User: The target is DNA polymerase subunit beta from the TACK group, possibly a single domain of it. The site is a helical face and its adjoining loop, and the binder is a 77-residue minibinder.

Target: MLKEWRAWVSRIARVVGELVPSPEVYVIGSVVRGDYVGGNDVDILIVSKHVPEDLRGRGVVKALIEERANLPYYHPFEIHVLRPEEVEYYIRRAGSAVIRVK

Starting binder: MRQKIIEALEEAGNKDISAETGAAIFEDFLKEYGKEMTKSDFNFARRLIRHFLADSSTKAERDRFRNLLRILDKAEN

In silico complex, binder last:
């Protein structure tokens, strides 16, 4: 899955567009730099002002995305469902290792 | 069915009740609805519990959701 992460991310982004209003989708971390070695996770940020504020509501959104994208139960994608005010923390930690997908 | 699964897990994971009571709630849900649940429904429930587990801040909360996973897997088999 890591070698093909762009194809999986594209599918996830499409599914997000179907489930989440006005979404922005980013990929961050070492995979952006081309580092596929060592079993690193692929961090995906899904940003919208329409996502639930509570963690359990966000858990539901994550589960729906995984199901509709047909991800296996064990997969390397760490899906973060975020409100706009929360995104800066992640982007700052990623530095230049950020791609906007949607 | 999905809304029923969501509501059952939110209730079972309510930190205002004991872990024992939460487990009993989820066991009762599966006793009543488990035969109607498809493989897809079980997979959705499993994904949801995993995300609740990952977002838990204490060992007690994580243990609660690990136990709910065991209960779910037992009911599916």
């Amino acid at each position: 899955m890591l070698k093909e992460w762009r194809a999986w991310v594209s599918r996830i982004a499409r599914v997000v567009g179907e489930l989440v209003p006005s979404p922005e989708v980013y990929v961050i971390g070492s995979v952006v730099r081309g580092d596929y070695v060592g079993g690193n996770d692929v961090d995906i940020l899904i940003v919208s002002k329409h996502v639930p504020e509570d963690l359990r509501g966000r858990g539901v959104v994550k589960a729906l995305i995984e199901e509709r994208a047909n991800l296996p139960y064990y997969h390397p994608f760490e899906i973060h469902v975020l409100r706009p005010e929360e995104v800066e923390y992640y982007i700052r930690r990623a530095g230049s290792a950020v791609i906007r997908v949607k | 069915m999905r809304q029923k699964i969501i509501e059952a897990l939110e209730e079972a994971g309510n930190k205002d009740i004991s872990a024992e009571t939460g487990a009993a709630i989820f066991e009762d849900f599966l006793k009543e609805y488990g035969k109607e649940m498809t493989k897809s429904d079980f997979n959705f429930a499993r994904r949801l519990i995993r995300h609740f587990l990952a977002d838990s801040s204490t060992k007690a909360e994580r243990d609660r959701f690990r136990n709910l996973l065991r209960i779910l897997d037992k009911a599916e088999n």

How do they meet?

Expert: The structures and outcomes here are all computed, and none is measured. The binder's third helix lies along the target surface running from L55 to E67 and reaches loop residues L71 and Y73, while its first and fourth helices add flanking contacts. Each candidate makes substitutions in the baseline, the best binder so far.

User: What does F44Y/R47K do?

Expert: In helix 3, F44 rests on target A63, L64 and E67. Binder R47 touches target A63 and Y73, forms a salt bridge with E66 and hydrogen-bonds to the L71 backbone. The candidate is predicted to bind much worse. No reliable pose emerges, so neither conservative change can be singled out.

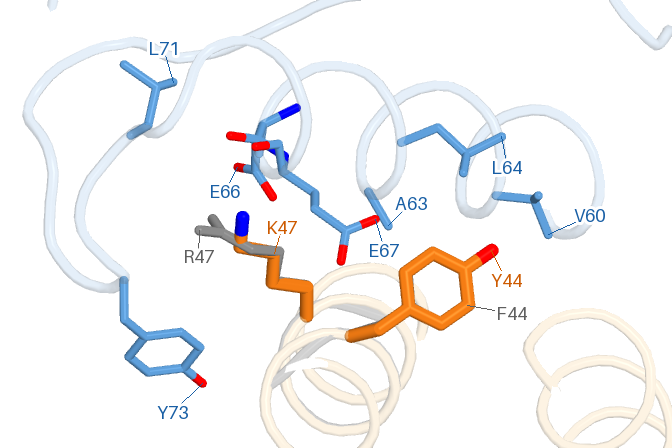
F44Y/R47K overlaid on the baseline pose near target A63, E66 and L71, with old side chains gray, new ones orange and target residues blue. The close-ups each come from a single predicted structure, whose polar contacts are dashed; some don't hold up in repeat predictions, and the text doesn't count them.

User: And E10L?

Expert: E10, in helix 1, only grazes target R56. Predicted affinity is higher, and E10L is carried forward. Leucine also just grazes R56, and a few contacts elsewhere disappear, so the contacts don't explain the gain.

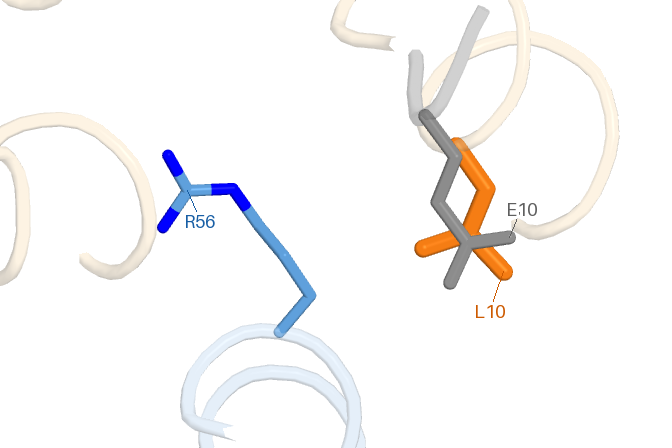
E10L beside target R56.

User: What about N43L/R50D?

Expert: Both are in helix 3, where N43 has no stable contact and R50 lies against target Y73 and Y74, hydrogen-bonding to Y73. This candidate is predicted to bind much better and becomes the baseline. L43 now packs against target Y73, while D50 keeps a hydrogen bond to it. Nonpolar cover for that ring plausibly helps, though the pair doesn't separate the two effects.

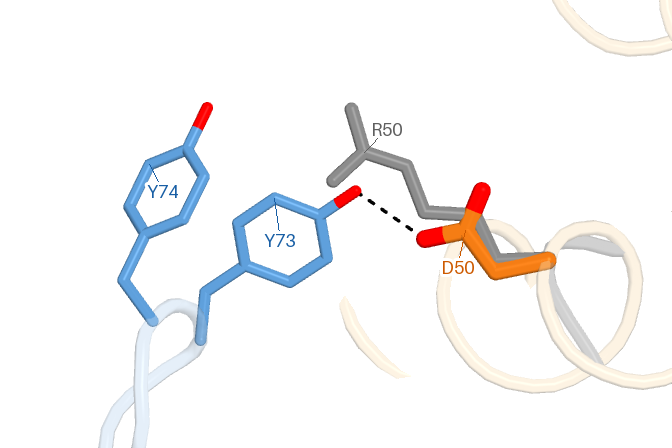
R50D with target Y73 and Y74.

User: How does R47V/F52Q fare?

Expert: R47 bonds to target E66 and the L71 backbone, and F52, further along helix 3, leans on target R56. Predicted affinity is far lower. The binder has no dependable placement, and losing either side chain could be responsible.

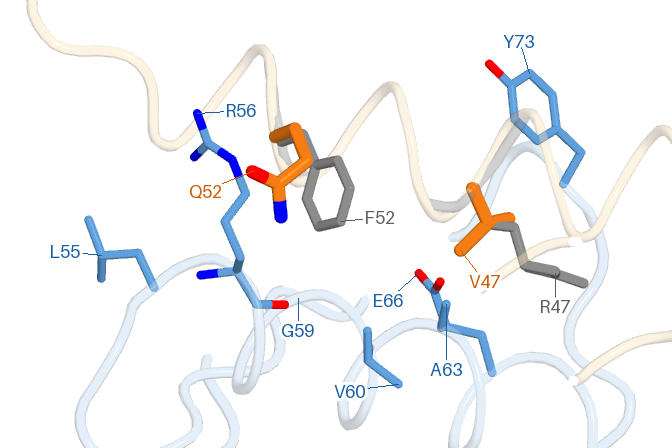
R47V/F52Q overlaid on the baseline pose near target R56, E66 and Y73.

User: What happens with L43A?

Expert: L43 sits against target Y73. With alanine, the binder is predicted to bind much worse. A43 makes no lasting contact, presumably because a methyl group cannot reach the ring. This single substitution supports a contribution from the leucine itself.

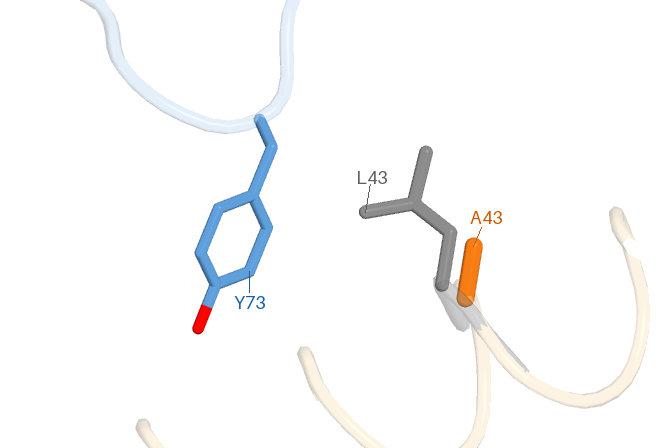
L43A beside target Y73.

User: And S40Y/L43Y?

Expert: S40, in helix 3, brushes target E67, and L43 covers target Y73. The pair gives far lower predicted affinity. Y40 remains marginal, but Y43 touches target E66, E67 and Y73 and hydrogen-bonds to the L71 backbone. Binder R47 loses that same bond, and binder D55 loses its salt bridge to target K62. The tyrosine may displace the arginine, so a residue can gain contacts at its neighbor's expense.

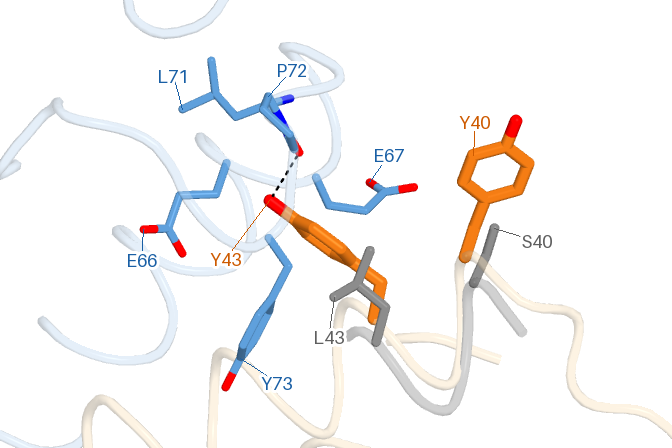
S40Y/L43Y with target E66, E67, L71 and Y73.

User: What does R47H do?

Expert: R47 links target E66 with the L71 backbone. The histidine version is predicted to bind much worse. H47 touches target A63, E66 and Y73 and hydrogen-bonds to E66, but makes neither the salt bridge nor the backbone bond. Shorter and mostly neutral, it probably cannot span helix and loop as arginine does.

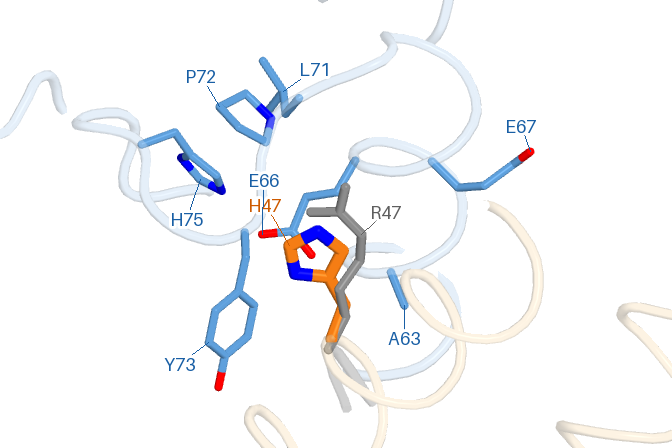
R47H among target A63, E66, L71 and Y73.

User: How about R46E?

Expert: R46, in helix 3, lies against target Y73. Reversing its charge leaves predicted affinity far lower. E46 still touches Y73 and even adds a hydrogen bond, so contacts alone don't account for this. Another negative charge may be unwelcome near a target surface carrying E66 and E67.

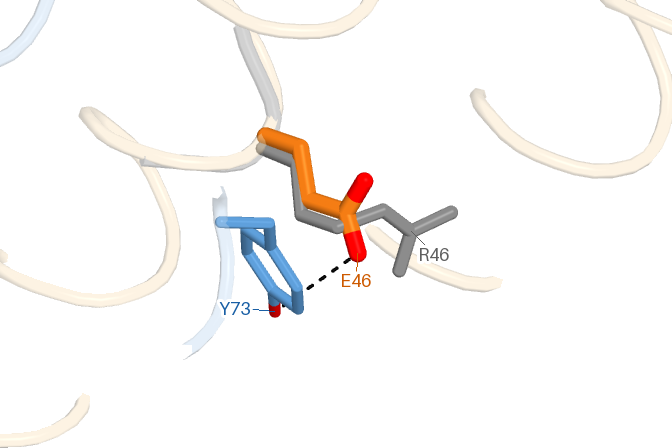
R46E beside target Y73.

User: And F44N/F65M?

Expert: F44 covers target A63, L64 and E67, while F65, in helix 4, rests on target R56. The candidate is predicted to bind much worse, with no trustworthy pose. Small, polar asparagine seems a poor cover for that largely nonpolar patch, but F65M may share the blame.

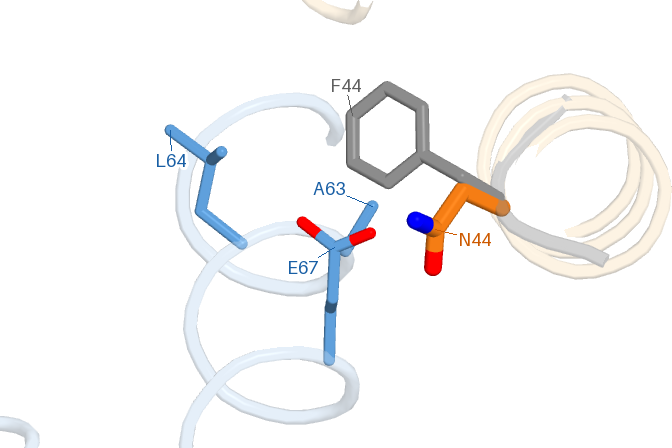
F44N overlaid on the baseline pose near target A63, L64 and E67.

User: What comes of R2I/R47T?

Expert: R2, in helix 1, forms a salt bridge with target E67, and R47 holds target E66 and L71. Predicted affinity is much lower. The binder docks differently, with I2 on target P21 and P52, and T47 on target L19 and L64 and hydrogen-bonded to R68. Losing one or both arginines probably unsettles the original orientation.

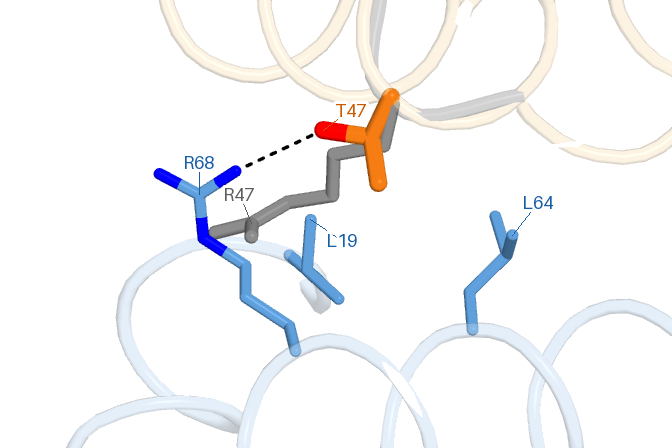
R47T near target L19, L64 and R68, with the baseline overlaid on the candidate's pose.

User: What about R2I/R64H?

Expert: R2 pairs with target E67, whereas R64, in helix 4, has no steady partner on the target. This candidate is predicted to bind better, so both substitutions join the baseline. I2 only skims target L64 and H64 stays off the interface, but binder I6 now also packs against L64. Helix 1 may fit the nonpolar patch more closely, though neither substitution is isolated. The result also points to R47T as the previous candidate's likely problem.

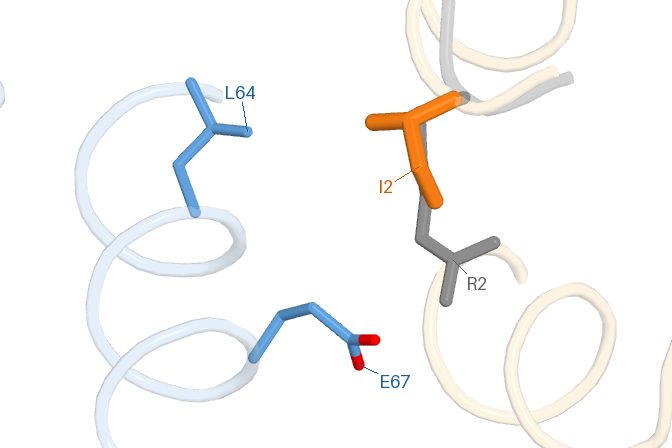
R2I with target L64 and E67.

User: How does L10Q/H51E fare?

Expert: L10 lightly touches target R56 and V60. H51, in helix 3, sits on target K62 and A63 and hydrogen-bonds to E66. Together the substitutions give far lower predicted affinity. Q10 grazes target V60, while E51 gains a salt bridge to target K62 but lies close to E66. Repulsion between those acids may outweigh the new pairing, and L10Q could also contribute.

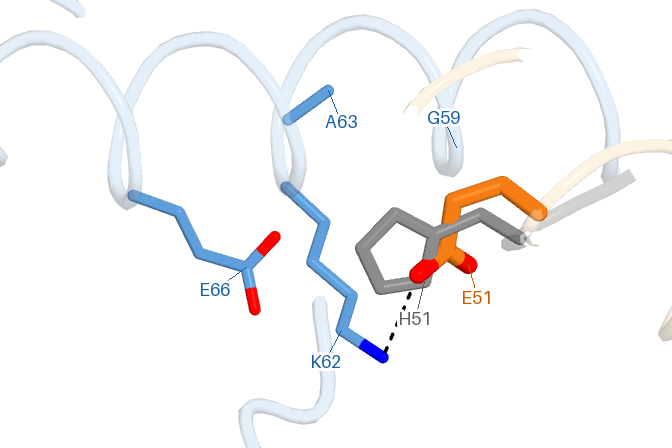
H51E among target G59, K62, A63 and E66.

User: And I6V/L10A?

Expert: In helix 1, I6 rests on target V60 and L64, and L10 skims target R56 and V60. The candidate is predicted to bind worse. V6 reaches only V60, and A10 has no stable contact, suggesting that smaller side chains leave this patch less well covered.

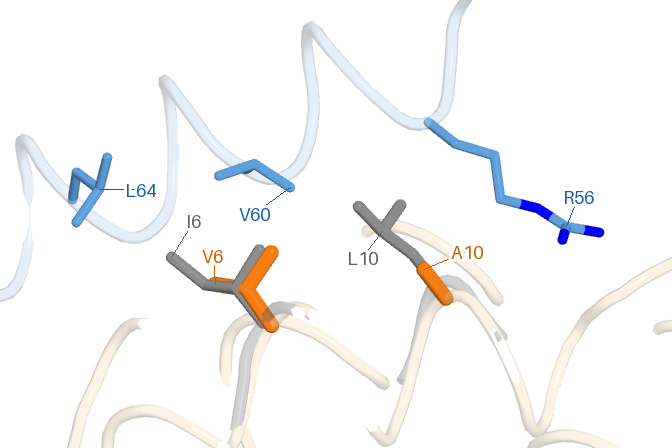
I6V/L10A with target R56, V60 and L64.

User: What does R47T do alone?

Expert: In this baseline, R47 lies against target E66 and hydrogen-bonds to the L71 backbone. Predicted affinity is far lower with threonine. The pose changes, putting T47 on target L19 and L64, so this substitution alone is enough to move the modelled binder.

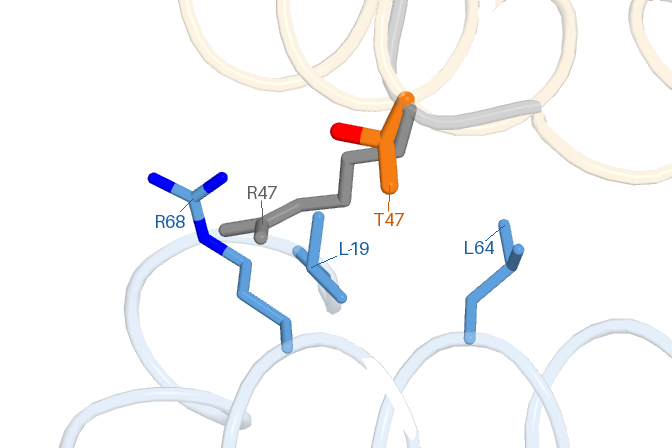
R47T near target L19, L64 and R68, with the baseline overlaid on the candidate's pose.

User: And R47I?

Expert: This replaces the same arginine at target E66 and L71, and is predicted to bind much worse. In an altered pose, I47 meets target L19, L64 and R68. A hydrocarbon side chain cannot donate the hydrogen bond to the loop, which likely matters.

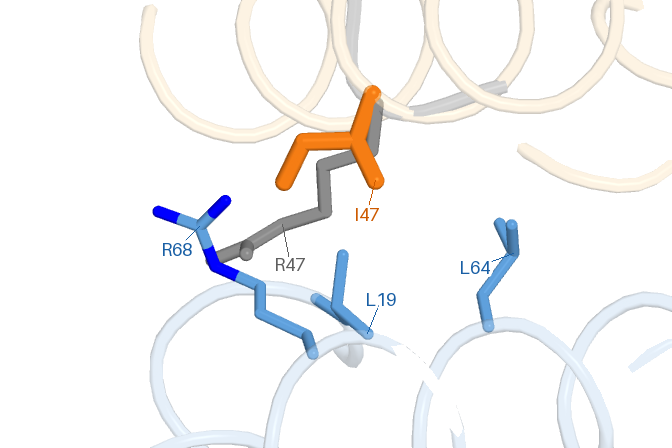
R47I near target L19, L64 and R68, with the baseline overlaid on the candidate's pose.

User: What about R47A?

Expert: Alanine removes most of the side chain that reaches target E66 and L71. Predicted affinity is again much lower. The binder shifts, leaving A47 faintly touching target L19 and L64. That implicates the missing arginine more than crowding by its replacements.

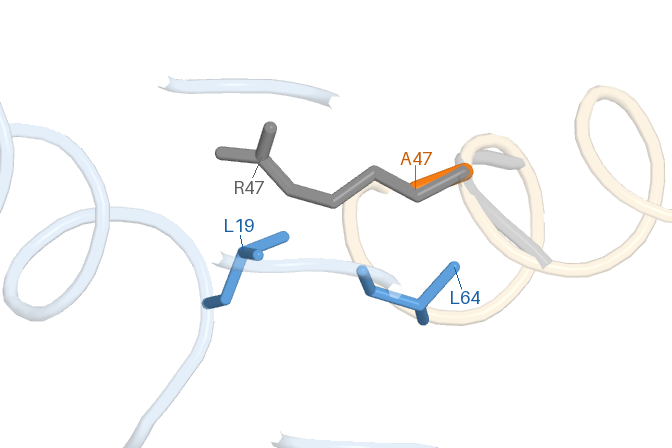
R47A near target L19 and L64, with the baseline overlaid on the candidate's pose.

User: And R47P?

Expert: With proline in place of the arginine at target E66 and L71, the binder is predicted to bind far worse. No convincing pose appears. Besides lacking arginine's reach and hydrogen bonding, proline may distort helix 3.

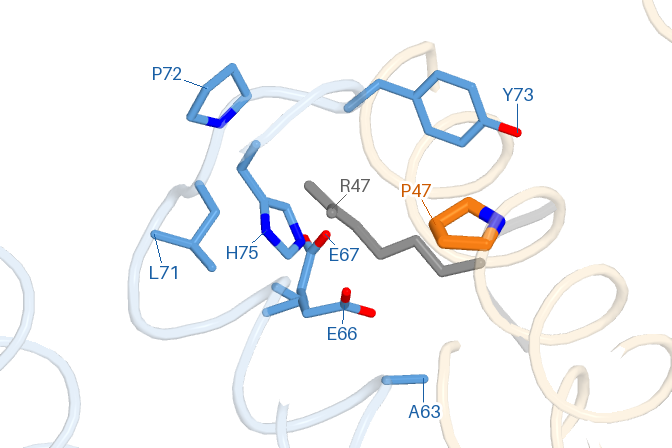
R47P overlaid on the baseline pose near target E66, L71 and Y73.

User: Which design ranks highest overall?

Expert: The one carrying R2I/E10L/N43L/R50D/R64H. Its interface is modelled with confidence, and it is predicted to bind much better than the start.

Final binder: MIQKIIEALLEAGNKDISAETGAAIFEDFLKEYGKEMTKSDFLFARRLIDHFLADSSTKAERDHFRNLLRILDKAEN

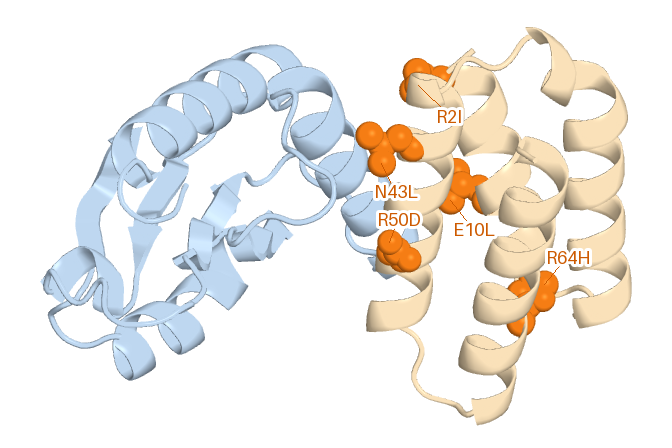
The final complex, with the target pale blue, the binder pale orange and side chains that differ from the start as orange spheres.

User: What does this target want from a binder?

Expert: The predictions favor an interface carried by helix 3, with arginine at 47 reaching across target E66 to the L71 backbone. Around target Y73 they favor leucine at binder position 43 and arginine at 46, with D50 supplying a hydrogen bond.

They also favor nonpolar cover for target V60, A63 and L64, provided by binder I6, F44 and L48, with leucine at 10 on the edge. Binder F52 and F65 rest on target R56, and binder H51 sits between target K62 and E66. Apart from position 10, support for these comes only from contacts or paired substitutions.

The changes to avoid, on these predictions, are replacing R47, shrinking L43 and putting an acid at 46, and possibly an acid at 51 or a bulky ring at 43. Extra contacts seem to be worth little when they cost R47 its hold on the target's loop.